The starting design was a 94-residue helical minibinder set against a DUF3866 family protein from Promicromonosporaceae, or possibly one domain of it. All structures and binding outcomes here were predicted by computation, and none was measured.

Target sequence: MITWRTATVVSHAKAWTGAQELNVKLHTPLPGRPDDPHATVRALAYTQLVGTPHPGDHVLLNVSALARGLGTGGYALVVGLGQDSVAGP

Starting binder sequence: SKEKKLKILLKQIIDDIKHYEKSMSKEDRKEAKEFFKKQKDAAKELQKGFDIKLAKKAINTSEELMEKAKSKDVKDAAAMIFQSFELVILIALQ

Predicted complex (target, then binder):
């Protein structure tokens, strides 16, 4: 089951071929994390699919890995920019 | 198109794995070696044609390592590959 969240891009981080790592601020907390309602988490954007999100942009994220709470690592995956989604509206 | 998006994504998964292998310590690469081979092979097979059973197996394999891995870097790579194969299915079924 995929857990979705929206977020605002804070900054760019590392990049490699076709991928831009981002720091993003979640609009609602991860499941089981009500104590951190606006967590800043890492996210990855595949730039050939979604373009390069810029600070201030709103993004739609797959946060399924982060929601698992298995250790403190992981990334969200950007699946949409603004109102658009790579997998549909 | 859906086919173009899938082609881009499957190549990106392979390129991601190459990046992870280069950026990991020797110990982390050893922990993830079999997993990276399996997931590269899965992505290459999916490039030949979408197969939902293969994609779901790649997701399950990623999920297992994400839960079992001891290294943070291995967990991060597995988590990312997990979510990337989830996106393969989402694109293929749209």
């Amino acid at each position: 089951m995929i857990t979705w969240r929206t977020a605002t891009v804070v900054s760019h981080a590392k990049a490699w071929t076709g991928a831009q790592e981002l720091n993003v601020k979640l609009h609602t907390p991860l499941p089981g994390r009500p104590d951190d309602p606006h967590a800043t988490v890492r996210a990855l954007a595949y730039t050939q699919l979604v373009g390069t999100p810029h600070p201030g942009d709103h993004v739609l994220l797959n946060v399924s890995a982060l929601a698992r709470g298995l250790g403190t690592g992981g990334y969200a995956l950007v699946v949409g920019l603004g109102q658009d989604s790579v997998a549909g509206p | 198109s859906k086919e173009k998006k899938l082609k881009i994504l499957l190549k990106q998964i392979i390129d991601d794995i190459k990046h992870y292998e280069k950026s990991m310590s020797k110990e982390d690469r050893k922990e993830a070696k079999e997993f990276f081979k399996k997931q590269k092979d899965a992505a290459k097979e999916l490039q030949k044609g979408f197969d939902i059973k293969l994609a779901k197996k790649a997701i399950n394999t990623s999920e297992e390592l994400m839960e079992k891995a001891k290294s943070k870097d291995v967990k991060d790579a597995a988590a990312m590959i997990f979510q990337s194969f989830e996106l393969v299915i989402l694109i293929a079924l749209q």

Binder helix 1 lay along the target's W16, Y46, Q48 and L49, while helix 3 met its A65, R68 and L70. Helix 4 ran from the target's R42 and Y75, past N62 and L77, to I2, W4 and V86. Every swap was made in the binder, and each trial was compared with the template, the best design up to that point.

## Trial 1: S84M

The predicted outcome of S84M was a loss of binding. On binder helix 4, serine had hydrogen-bonded to target Y46. Methionine kept the contact but not the bond, and binder L9 also lost touch with that tyrosine, suggesting that a small polar group fitted better here.

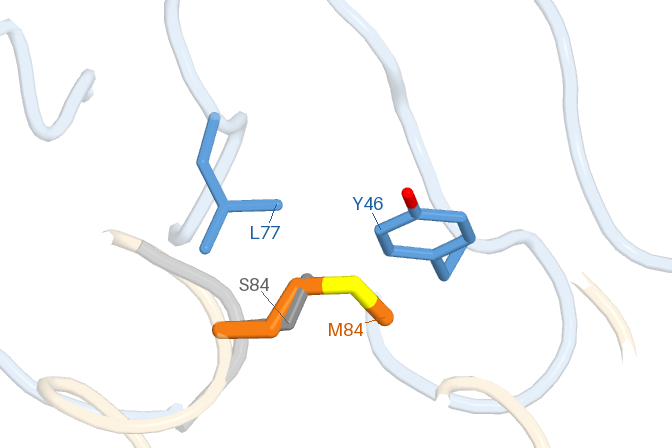
S84M beside target Y46 and L77, with the old side chain gray, the new one orange and target residues blue. Only one of the repeated predictions is pictured each time, with dashes for its possible hydrogen bonds; the text goes by what most predictions agree on, which may be fewer bonds.

## Trial 2: E67L+K72E+E86S

For E67L+K72E+E86S, the predicted binding outlook was negative. K72E removed a positive charge near target R42 and added a hydrogen bond to the target's T72 backbone. However, leucine gave up the salt bridge to target R68, and serine no longer reached target I2 or N62. These losses may have outweighed the gain.

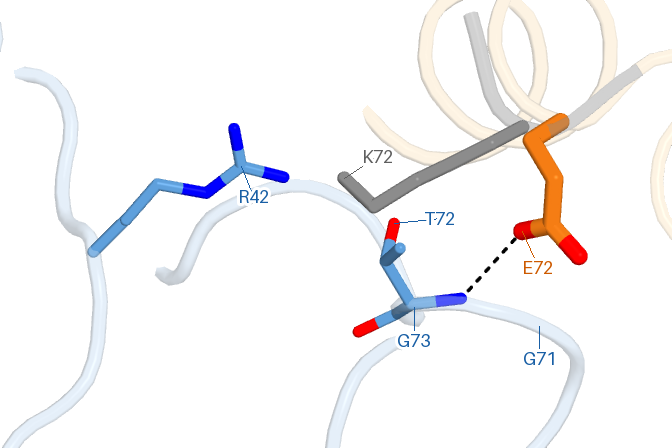
K72E with target R42, G71, T72 and G73.

## Trial 3: K5E+D76E+Q83Y

With K5E+D76E+Q83Y applied, modelled binding was maintained. The tyrosine spread across target N62 to A65 and Y75 to L77, still bonding to the backbone. Binder E76 kept the salt bridge to target R42, while binder E5 lost target V86. Gains and losses may have cancelled, and the template stayed.

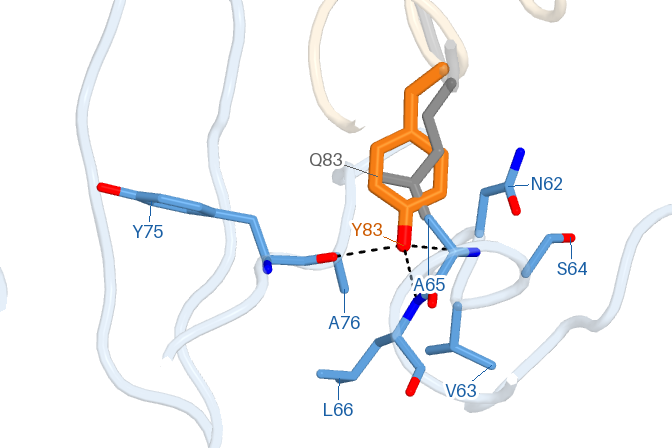
Q83Y among target N62 to L66, Y75 and A76.

## Trial 4: E86Q

E86Q moved predicted binding up, and this design became the template. Like the glutamate before it on helix 4, glutamine rested against target I2 and hydrogen-bonded to target N62, so the contacts did not explain the gain. A neutral amide may be less costly than a charge to shield from water beside isoleucine.

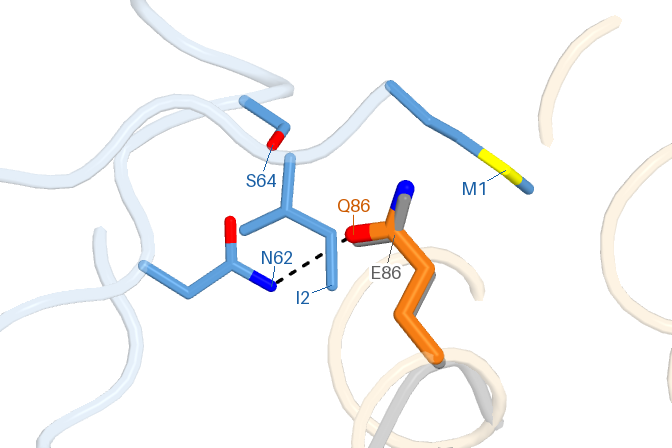
E86Q with target M1, I2, N62 and S64.

## Trial 5: K72Q

K72Q left an equally good binder in the prediction and was not kept. It removed the like-charge pairing with target R42, but glutamine only grazed the target loop from L70 to G74. The repulsion had apparently cost little.

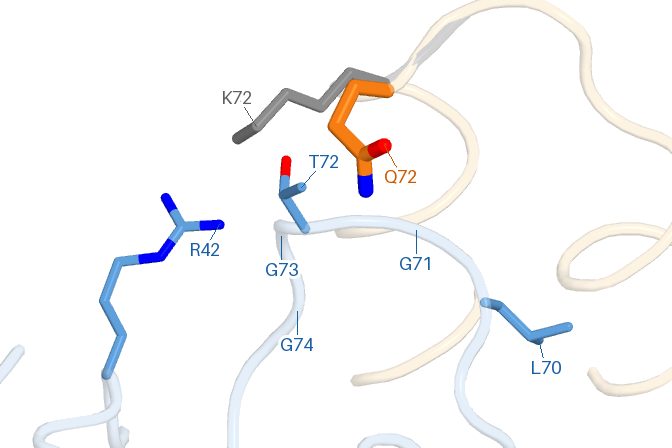
K72Q near target R42 and the L70 to G74 loop.

## Trial 6: D16V+H19Y+M80I

In the D16V+H19Y+M80I variant, computed binding was stronger, and all three swaps entered the template. On helix 1, valine gave up aspartate's hydrogen bonds to target W16 and Y46 but still leaned on Y46, and tyrosine replaced histidine against target W16. On helix 4, isoleucine kept target L44 and Y75 but lost L77. A less polar surface may have suited this aromatic patch, though no single swap could be credited.

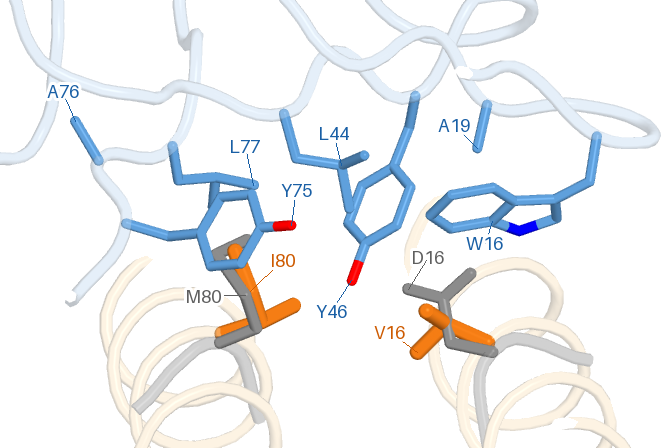
M80I and D16V with target W16, L44, Y46, Y75 and L77.

## Trial 7: K5T+I80G+Q94A

The predicted outcome of K5T+I80G+Q94A was weaker binding. Threonine lost lysine's contact with target V86, and alanine lost glutamine's hydrogen bond to the backbone of that residue. Glycine left target L44 and hardly reached Y75. All three removed contacts, and glycine may also have loosened helix 4.

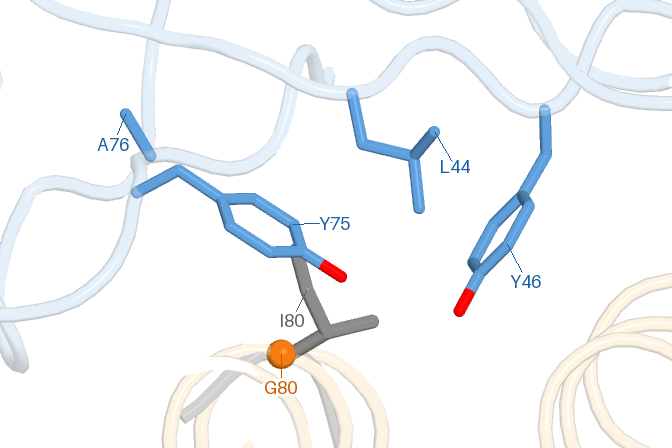
I80G facing target L44, Y46, Y75 and A76.

## Trial 8: A79S

For A79S, the modelled binding outlook was neutral. On helix 4, alanine had only brushed target A65, whereas serine met target G74 and hydrogen-bonded to the Y75 backbone. The new bond may merely have replaced one to water, and the swap was not kept.

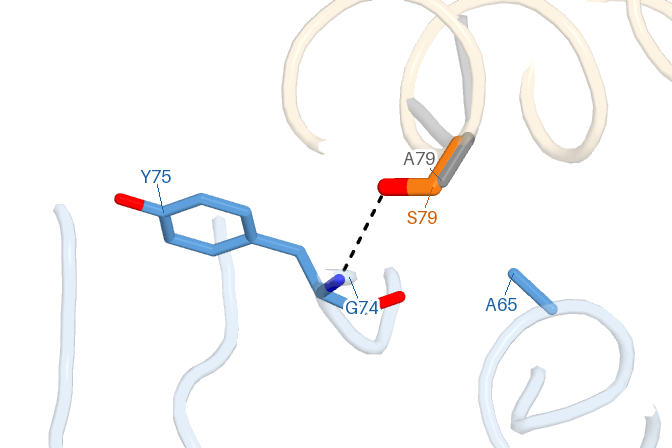
A79S with target A65, G74 and Y75.

## Trial 9: Q83L

With Q83L applied, predicted binding held steady. Glutamine had hydrogen-bonded to the backbone of target S64, A65 and Y75. Leucine could not, but it nestled among target N62, A65, A76 and L77. Together with the earlier tyrosine, this suggested that filling the site mattered more than those bonds. The template kept glutamine.

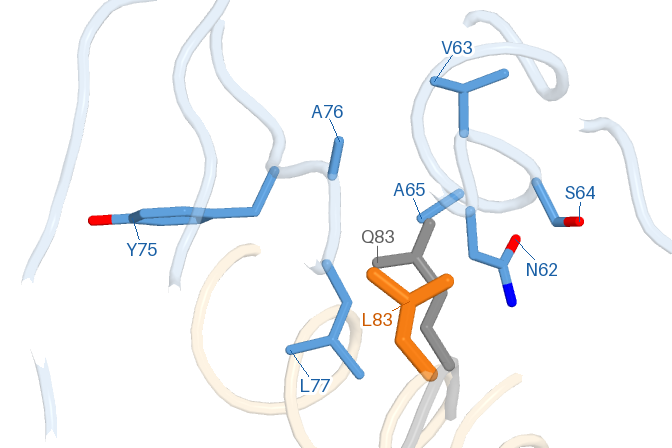
Q83L among target N62, A65, A76 and L77.

## Trial 10: Q12Y+V16W+D76L

Q12Y+V16W+D76L sent computed binding down. Both aromatics extended helix 1's contacts beyond target Y46, the tyrosine to target G18, T47 and Q48, and the tryptophan to target W16 and L44. Leucine, however, lost the salt bridge to target R42 and the hydrogen bond to the target's G74 backbone. Either that loss or crowding by the rings could have been responsible.

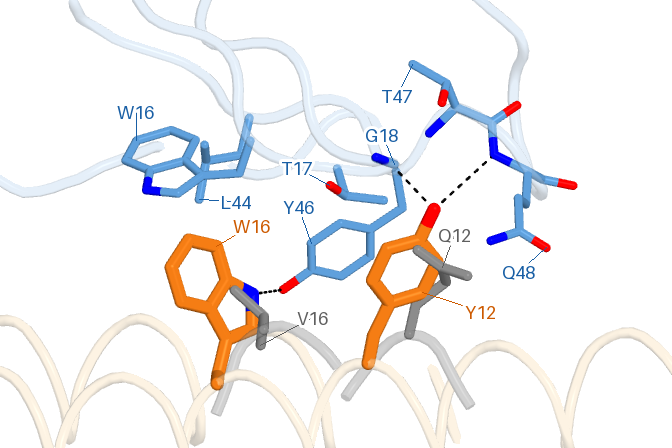
Q12Y and V16W with target W16, G18, L44, Y46 and Q48.

## Trial 11: Q12S

Q12S left the binder about as good by prediction and was not adopted. Serine touched target Y46 as glutamine had, so a long side chain seemed unnecessary at this point on helix 1.

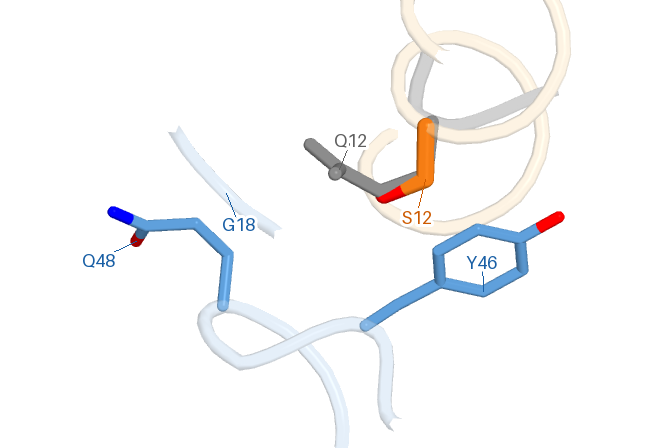
Q12S beside target G18, Y46 and Q48.

## Trial 12: K5R

In the K5R variant, modelled binding matched that of the template, which stayed. Near the start of helix 1, lysine had lain against target V86, and arginine lay against target L49 instead. One nonpolar contact apparently stood in for the other.

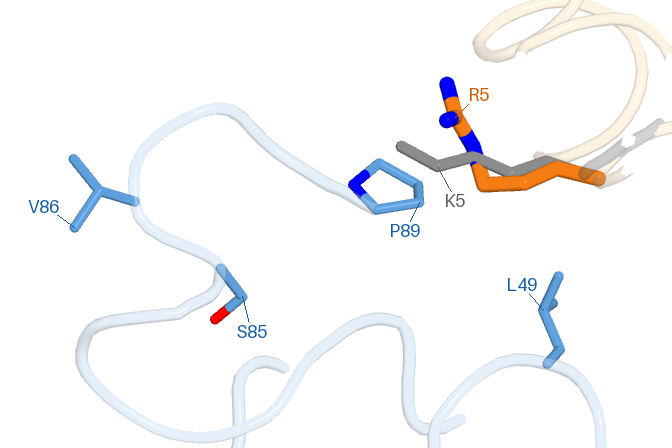
K5R with target L49, S85, V86 and P89.

## Trial 13: E67A

The predicted outcome of E67A was no real change in binding. In the template, this helix 3 glutamate touched target L70 but no longer paired with R68. Alanine scarcely reached L70, while binder M66 picked up target R68. The position appeared to contribute little, and glutamate remained.

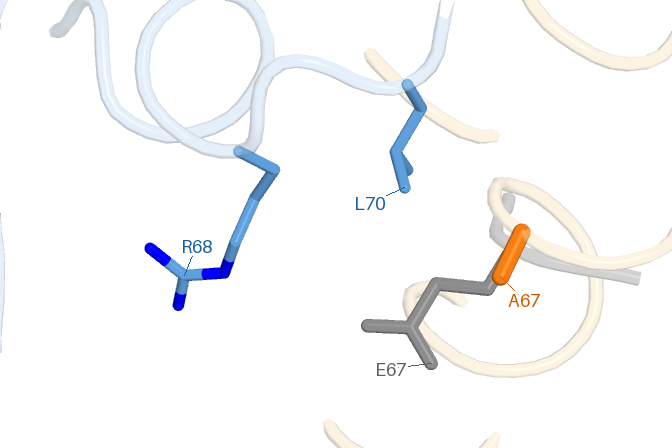
E67A near target R68 and L70.

## Trial 14: L9V+M66W+I80M

For L9V+M66W+I80M, the computed binding outlook was unfavorable. Tryptophan added contact with target R68 and methionine with target L77. The shorter valine kept target L49 but lost Y46, and binder F82 came away from target S64 and A65. Lost packing on helix 1 or displacement by the bulky tryptophan were both plausible causes.

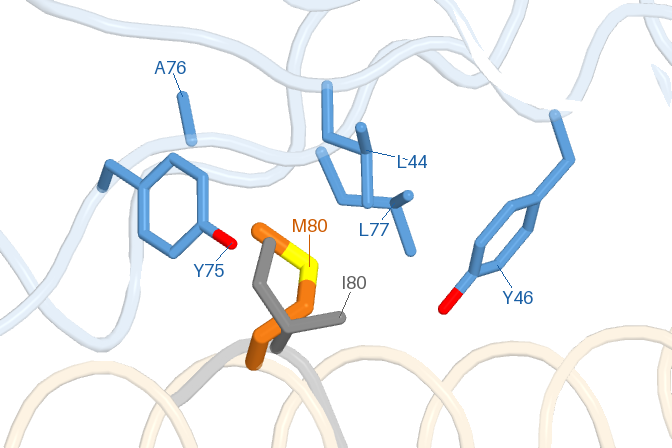
I80M with target L44, Y46, Y75 and L77.

## Trial 15: E67Q

With E67Q applied, binding was predicted to be unchanged, so the template stayed. Glutamine kept the contact with target L70. As with alanine, the result suggested that the template did not need a charge here.

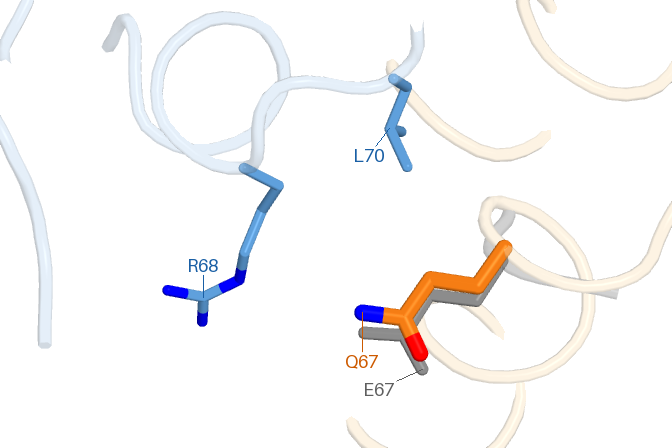
E67Q beside target R68 and L70.

## Trial 16: Y19L+Q86H+I91V

Y19L+Q86H+I91V lowered modelled binding. Leucine still met target W16, though without an aromatic ring. Histidine stayed against target I2 but lost the hydrogen bond to N62, and the shorter valine only skimmed target V86. Any of these could have contributed.

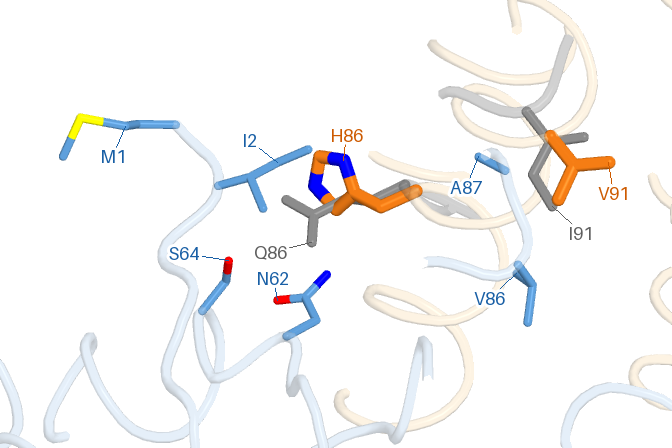
Q86H and I91V with target I2, N62, V86 and A87.

## Trial 17: Q12N+V16D+S84D

Q12N+V16D+S84D left a binder of similar predicted strength and was not retained. Asparagine added a hydrogen bond to the target's G18 backbone, binder D16 regained its bonds to target W16 and Y46, and binder D84 bonded to Y46 as serine had. Valine was thus dispensable in this combination, perhaps because polar groups were tolerated when they found partners.

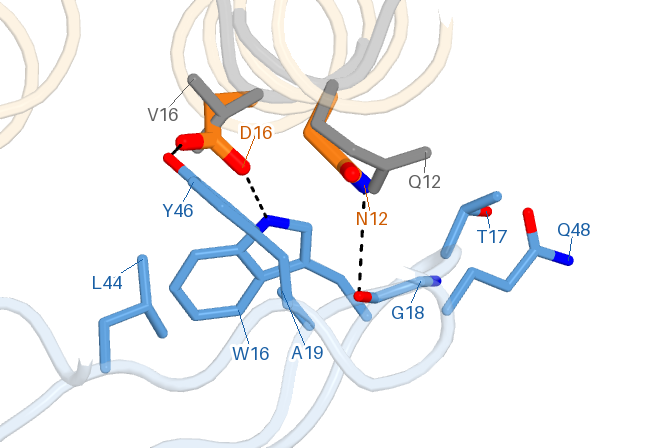
V16D and Q12N with target W16, G18 and Y46.

## Trial 18: I80M

In the I80M variant, predicted binding was as strong as in the template, which stayed. Methionine kept target L44 and Y75 and regained L77, and binder Y20 formed a hydrogen bond to target Y75. This suggested that position 80 alone explained neither the gain in trial 6 nor the loss in trial 14.

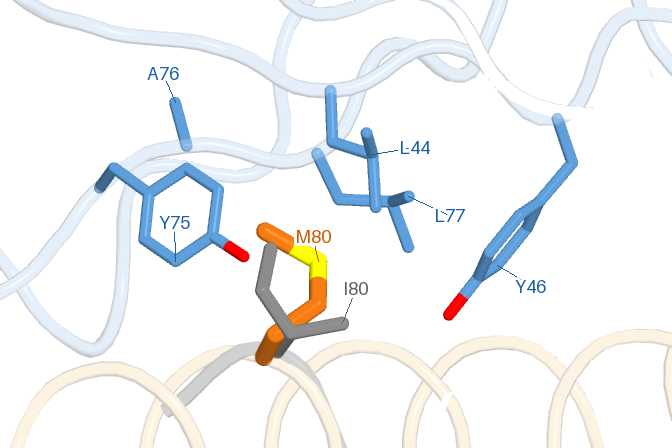
I80M facing target L44, Y75, A76 and L77.

## The final design and what the predictions favored

The best design was D16V+H19Y+M80I+E86Q, from trials 4 and 6. Its predicted binding was far better than that of the start, and its interface was modelled with confidence.

Final binder sequence: SKEKKLKILLKQIIDVIKYYEKSMSKEDRKEAKEFFKKQKDAAKELQKGFDIKLAKKAINTSEELMEKAKSKDVKDAAAIIFQSFQLVILIALQ

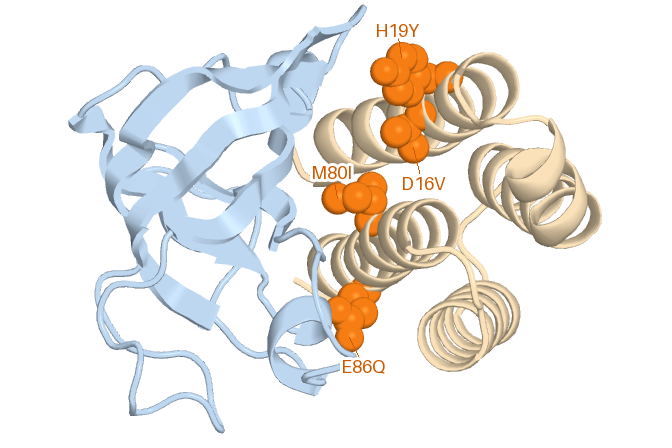
The final complex, with the target pale blue, the binder pale orange and side chains that differ from the start as orange spheres.

Helix 4 carried much of the interface. The predictions favored glutamine at binder position 86, against target I2 and N62, the only improvement traced to a single swap. They also favored isoleucine or methionine at 80 over target L44 and Y75, glutamine or leucine filling the site at 83, and a small hydrogen-bonding residue at 84 for target Y46. Less certain were an acid at 76 for target R42 and hydrophobic bulk at 87, 90 and 91 along target I2, W4 and V86.

On helix 1, the favored design placed I8 and L9 against target L49 and Y19 against target W16, although that tyrosine was never tested alone. Binder positions 5, 12, 67, 72 and 79 tolerated modest changes without benefit.

The predictions argued against methionine at 84. More tentatively, since these swaps came in groups, they argued against glycine at 80, shortening 9 or 91, losing the polar partners of 76 or 86, and large aromatics at 12, 16 or 66. Added contacts alone did not reliably improve predicted binding.